The target was a TerB family tellurite resistance protein from Runella sp. SP2.

Target sequence: MFNGCIEVRWGESLLALSFYNKTNMRMSPYIFSGLGSAAYALIKADGQERSLDSLSARYILLEQKPHGIQAINTFLLREHHNSTTEEAYHFAMDCFRKHRGKLTPEVKSKLLTVMEQIMEADNRISPREINFMEKFKDDLEKF

Starting minibinder sequence: MTKEEAIAEVRRLLREAYENEGDRERQQKLFAKALILAQHYAPELTDEEFQEVAGELRDAARYVGMSPLYFATIDHALRRRARARQ

Predicted structure:
């Protein structure tokens, strides 16, 4: 019953998301679920619990238009379950794969930009984060 | 930001959420900001402070129609605070 890209629905948000998708085909809320999970995986890959507590990274996700709430909700879900990097990455890639028709070059560029902002938010960039971002970019280009 | 300032900001965000009846998306965004801030400062709160803030967050979550997942997130912050105080 559950789609791997859709884990949480909030009250009347389904109707709002349906209407919004009709007018904003490139900005699917499910792409933002993928973004939230990818951001969690990025931070988790670094192995520093301090990074998971980053207030700036969480606010960056929340402020993304039009579906920042979907991104942060997915991030918080991964954190609540203490998901592994691999689990969170796989979920994100499943979201992108299932909605590949919405991954225009512009959307891919936005995803990369947001992930880079999150990586840079705590003024520390580790080799693990750099390697993660290289893999993320390569995998995202396959869609 | 001090923990006292953070508690005050959490309460301000929740008050603003209550004041935005008719705009459920904005209410939920304000709630999410408050929860994130509270979770960040949870290790610095006394038990009494945390119980008060957690109760306020739970009440607000019900009001704005947030998922039961947010209640579990609040409980997760309790466990992190307990570990931090040891």
């Amino acid at each position: 019953m559950f789609n791997g890209c859709i884990e949480v629905r909030w009250g009347e948000s389904l109707l709002a998301l349906s209407f919004y998708n009709k007018t904003n085909m490139r900005m699917s809320p499910y792409i933002f679920s993928g973004l939230g999970s990818a951001a969690y995986a990025l931070i988790k890959a670094d192995g520093q619990e301090r990074s998971l507590d980053s207030l700036s990274a969480r606010y960056i996700l929340l402020e993304q238009k039009p579906h920042g709430i979907q991104a942060i909700n997915t991030f918080l879900l991964r954190e609540h379950h203490n998901s592994t990097t691999e689990e969170a990455y796989h979920f994100a890639m499943d979201c992108f794969r299932k909605h590949r028709g919405k991954l225009t070059p512009e959307v891919k560029s936005k995803l990369l930009t947001v992930m880079e902002q999150i990586m840079e938010a705590d003024n520390r960039i580790s080799p693990r984060e750099i390697n993660f971002m290289e893999k993320f970019k390569d995998d995202l280009e396959k869609f | 930001m001090t923990k006292e300032e953070a508690i005050a900001e959490v309460r301000r965000l929740l008050r603003e959420a209550y004041e935005n009846e008719g705009d459920r998306e904005r209410q939920q965004k304000l709630f999410a900001k408050a929860l994130i801030l509270a979770q960040h400062y949870a290790p610095e709160l006394t038990d009494e402070e945390f119980q008060e803030v957690a109760g306020e967050l739970r009440d607000a979550a019900r009001y704005v129609g947030m998922s039961p997942l947010y209640f579990a997130t609040i409980d997760h912050a309790l466990r992190r605070r307990a570990r931090a105080r040891q």

All structures and changes in binding described here were computed, and none was measured.

The first step, L35E in helix 2 of the binder, was predicted to destabilize the complex. L35 had made no lasting contact with the target, yet with glutamate there the model could not place the binder reliably. The leucine may have supported the binder's own fold, a role that a charged side chain fills poorly. The starting design remained the reference, the best design so far and the basis for the next mutation.

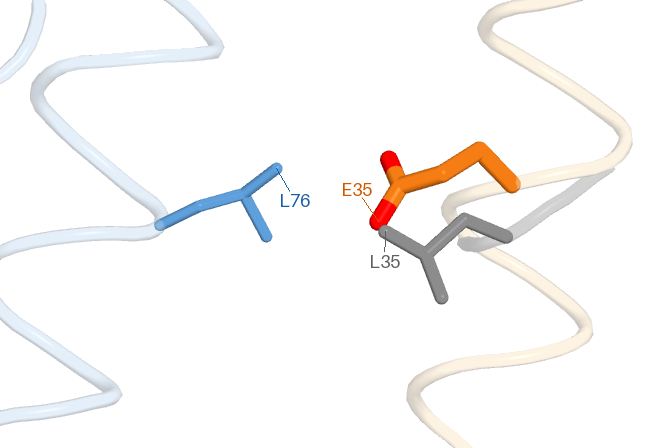
L35E is shown near target L76, with the old side chain in gray, the new one in orange and the target in blue. The close-ups each come from a single predicted structure, whose polar contacts are dashed; only those that persist from model to model count as bonds in the text.

A72S, in helix 4, left predicted affinity about the same. Alanine and serine both only grazed target H80, so the added hydroxyl apparently found no useful partner. The mutation was not kept.

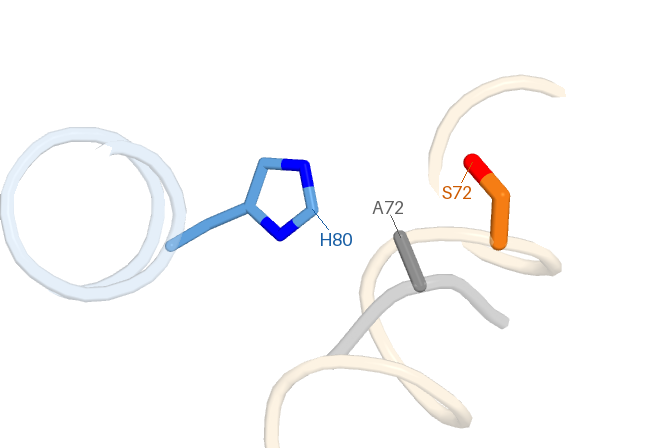
A72S is shown beside target H80.

With A32I, in helix 2, predicted affinity rose sharply. Alanine had rested against target L62 alone, whereas isoleucine also reached target I69 and I72. The larger, branched side chain probably filled space over this hydrophobic patch and shielded more of it from water. This variant became the reference.

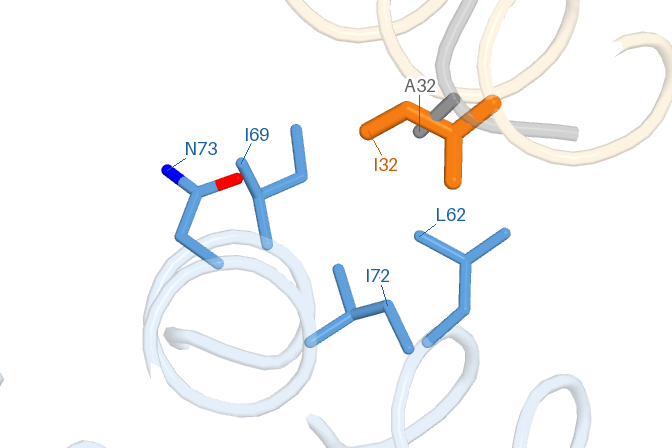
A32I is shown with target L62, I69, I72 and N73.

The neighboring mutation K33S gave a design predicted to bind worse. Lysine had lain against target Y59 and L62 and formed a salt bridge with target E63. Serine kept only the backbone hydrogen bond to Y59. Lysine offers a long hydrocarbon stem as well as a charge, and this step could not show which loss mattered more. K33 was retained.

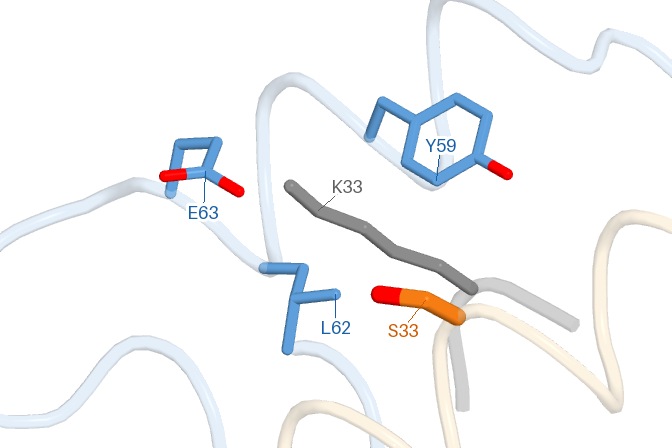
K33S is shown with target Y59, L62 and E63.

K29F, a turn earlier in helix 2, was predicted to stabilize the complex. Lysine had touched target L62 and I69 and paired with the charge of target E63, while phenylalanine packed against L62 and E63. The salt bridge thus seemed dispensable, perhaps because an exposed ion pair gains little in competition with water. F29 was carried forward.

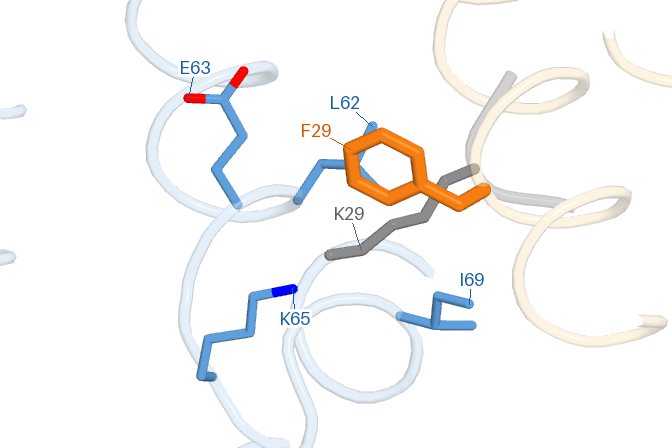
K29F is shown with target L62, E63, K65 and I69.

The next step combined Y70L and R79N in helix 4, and predicted affinity fell. Tyrosine had hydrogen-bonded to target N73 and packed against N73 and L76, but leucine only brushed N73. Binder position 79 had no consistent contact before or after. Elsewhere, binder H76 met target H80, while binder L69 lost target L76 and binder R80 lost its salt bridge to target D53. Removing the tyrosine was a plausible cause, although the two mutations were not tested separately. Neither was kept.

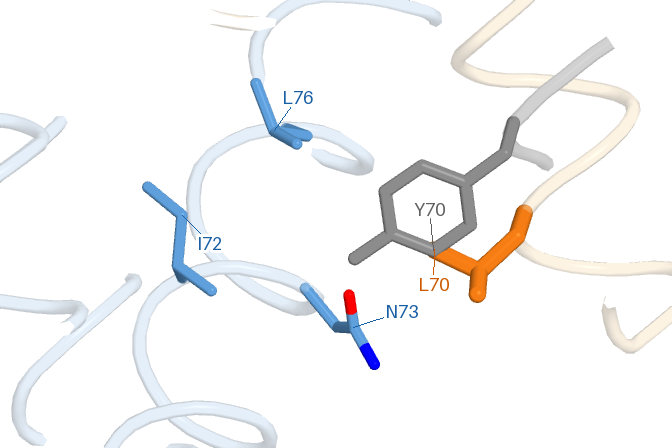
Y70L is shown with target I72, N73 and L76.

A72I made the design more likely to bind, by the model. Where alanine had scarcely reached target H80, isoleucine settled against target L76, L77 and H80. Since serine had made no difference here, greater reach was the likely advantage. It appeared to outweigh the loss of contacts between binder L69 and target L77 and between binder Y70 and target N73. The reference now carried K29F, A32I and A72I.

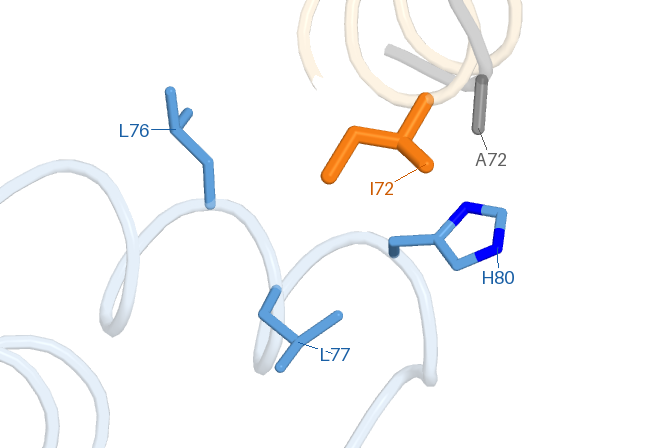
A72I is shown with target L76, L77 and H80.

K33R was far inferior by the score. Arginine preserved the backbone hydrogen bond and packing with target Y59, as well as the salt bridge to target E63, but lost target L62. Other contacts shifted too: binder Q39, L69 and I72 lost interactions with target E79, L76 and L77, respectively, while binder Y70 regained target N73. Conserving the charge was not enough, possibly because the broad guanidinium group altered how the binder sat. The mutation was discarded.

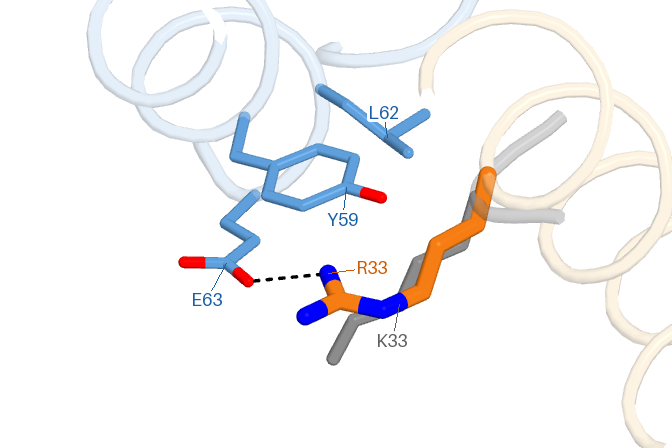
K33R is shown with target Y59, L62 and E63.

K33P was predicted to destabilize the complex severely. In place of the lysine's contacts with target Y59, L62 and E63, the model found no dependable bound arrangement. Proline lacks the amide hydrogen needed within a helix and probably distorted helix 2. The reference again kept its lysine.

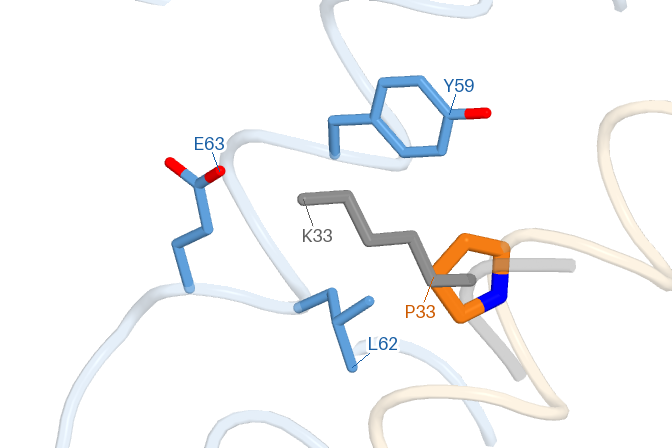
K33P is shown with target Y59, L62 and E63.

When I36R in helix 2 was paired with R80K in helix 4, predicted affinity fell steeply. Binder I36 had nestled among target R58, Y59 and I72, and binder R80 had packed against target D53 and formed a salt bridge with it. The variant's position on the target was uncertain. Putting a long, positive side chain in a packed site beside target R58 may have been the larger problem, but R80K could also have contributed. Both mutations were dropped.

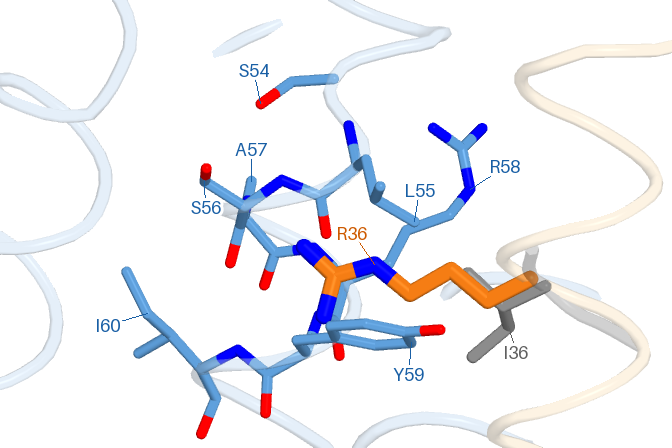
I36R is shown with the variant overlaid on the earlier design's pose, beside the target stretch from S54 to I60.

F71N, in helix 4, left the design much less likely to bind, by the model. Neither residue made a persistent contact with the target, so direct interactions did not explain the result. Binder Q39 nevertheless lost its hydrogen bonds to target R58 and E79, and binder L69 lost target L76, although binder Y70 recovered its hydrogen bond to target N73. The phenylalanine may have braced the binder's helices from within, and it was retained.

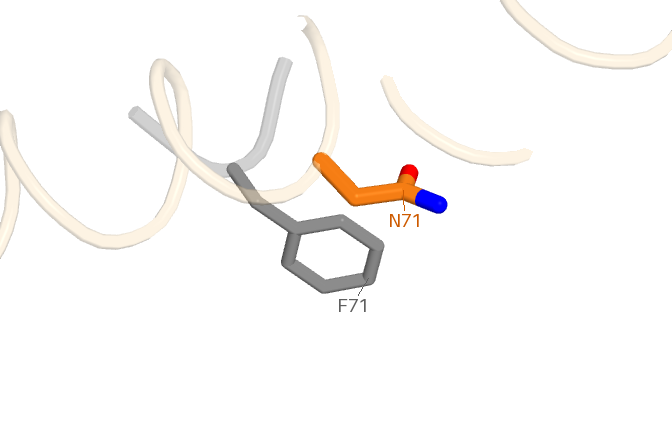
F71N is shown with no target residue near enough to be drawn.

P68Q and H76V, made together in helix 4, produced a design predicted to bind better. Position 68 had no regular target contact in either form. Binder H76 had leaned on target E79, whereas valine touched both E79 and H80, and binder D75 gained packing and a hydrogen bond with that same H80. Against these gains, binder K33 lost its salt bridge to target E63, binder Q39 lost its hydrogen bond to target E79, and binder R80 came near the like charge of target R58. A closer fit around H80 may have explained the improvement, but neither mutation could be credited alone. Both entered the reference.

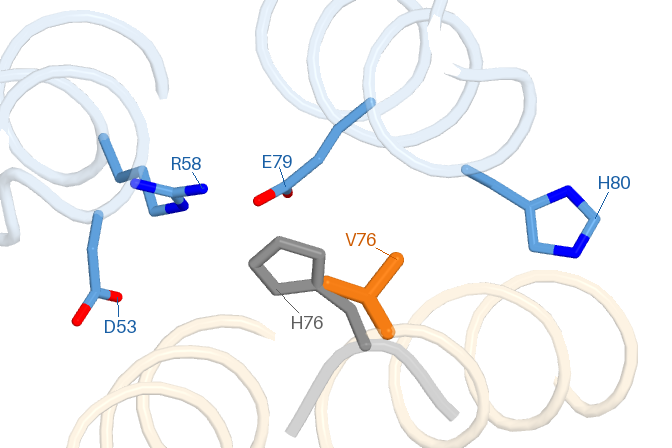
H76V is shown with target D53, R58, E79 and H80.

F29R, in helix 2, was about level with the reference by the score. The ring's packing against target L62 and E63 gave way to a hydrogen bond with the L62 backbone and contact with target I69, at the price of a positive charge near target K65. These changes may have offset one another, which suggested that the position did not require an aromatic ring. F29 stayed.

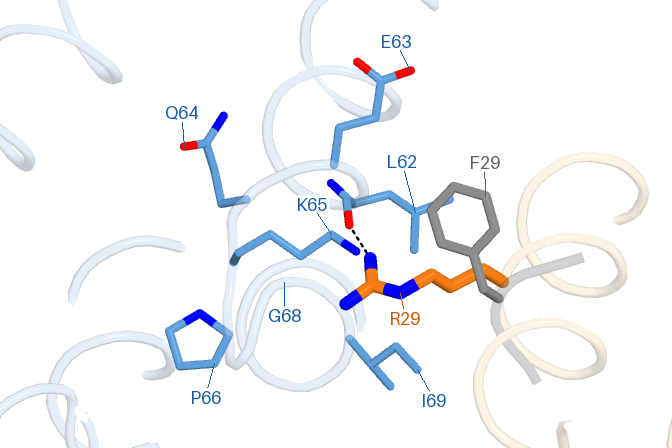
F29R is shown with target residues including L62, E63, K65 and I69.

With K33W, predicted affinity was essentially unchanged. Lysine, now without its salt bridge, had packed against target Y59 and L62. Tryptophan kept these contacts and added target L55 and R58. Binder F29 gained contact with target Y59 as binder I36 lost it, and binder L37 reached target L55. Of the replacements tried for K33, only tryptophan was seen to preserve the L62 contact, hinting that this packing mattered more than charge. Its extra bulk brought no clear benefit, and it was not adopted.

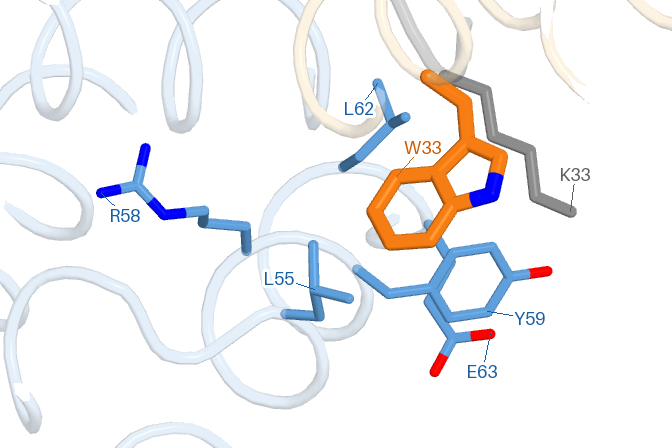
K33W is shown with target L55, R58, Y59, L62 and E63.

Q28K, also in helix 2, was predicted neither to stabilize nor to destabilize the complex appreciably. Glutamine and lysine each just skimmed target I69, as would be expected of a tolerant position at the rim of the interface. The reference stood.

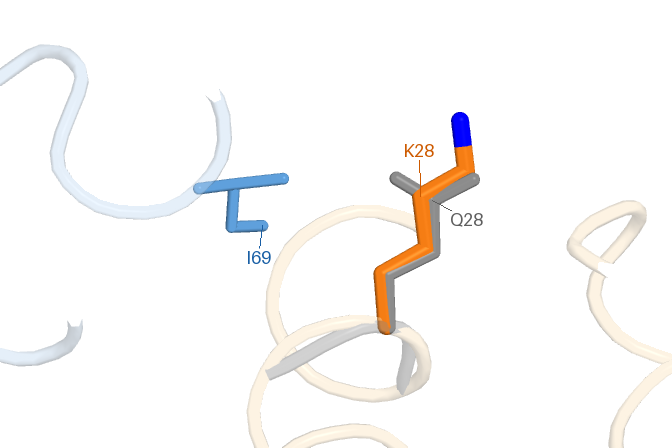
Q28K is shown beside target I69.

I72R, in the binder's helix 4, gave a design predicted to bind about as well as the reference. Arginine kept the packing against target L77 and H80, presumably through its hydrocarbon stem, but lost target L76. Binder Q39 regained its hydrogen bond to target E79, while binder L69 lost target N73. The exchange appeared roughly even, and isoleucine was kept.

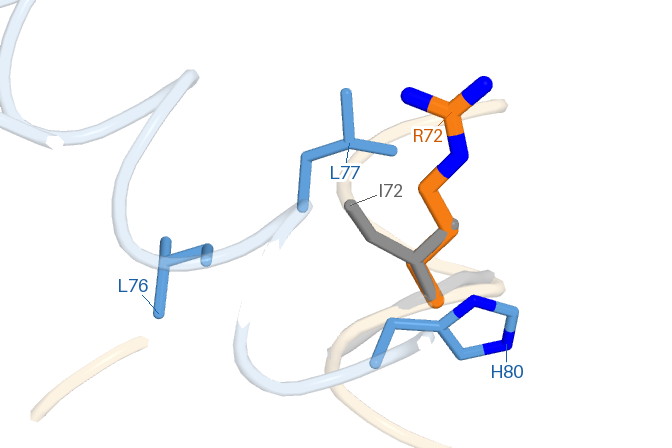
I72R is shown with target L76, L77 and H80.

The best design overall carried K29F, A32I, P68Q, A72I and H76V. It was predicted to bind far better than the starting design, and its interface was modelled with confidence.

Final sequence: MTKEEAIAEVRRLLREAYENEGDRERQQFLFIKALILAQHYAPELTDEEFQEVAGELRDAARYVGMSQLYFITIDVALRRRARARQ

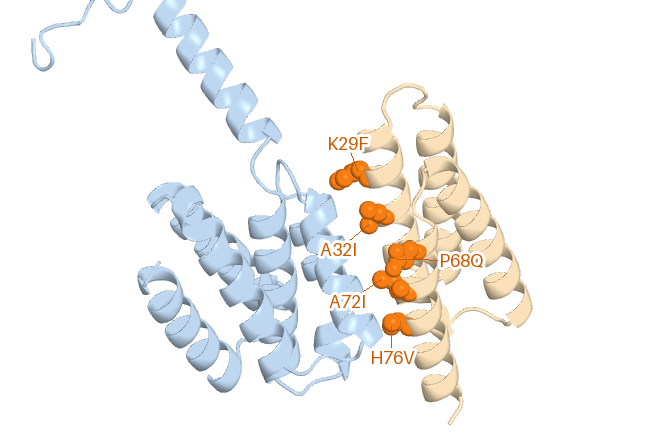
The whole final complex is shown with the target in pale blue, the binder in pale orange and the side chains that differ from the start as orange spheres.

For this target, the predictions favored hydrophobic packing from two binder helices. On helix 2, they preferred isoleucine to alanine at position 32, against target L62, I69 and I72, with binder I36 alongside on target R58, Y59 and I72. Position 33 did best with a side chain that lay against both target Y59 and L62, as lysine and tryptophan did. At position 29, phenylalanine was preferred to lysine, and arginine served about as well as phenylalanine. On helix 4, position 72 called for enough length to reach target L77 and H80, supplied by isoleucine or arginine. Binder L69 covered target N73 and L76, and binder V76, favored in combination with Q68, covered target E79 and H80.

Polar contacts completed the modelled interface, though their individual worth was not isolated. Binder Q39 hydrogen-bonded to target R58, binder H40 to the backbone of target D53, and binder D75 and R79 to target H80. Binder R80 formed salt bridges with target D53 and E79, and binder R83 with target E49. The predictions disfavored serine, arginine or proline at position 33, and the pairs I36R with R80K and Y70L with R79N. They also disfavored the polar replacements tried for binder L35 and F71, hydrophobic residues that seemed to support the interface without being part of it.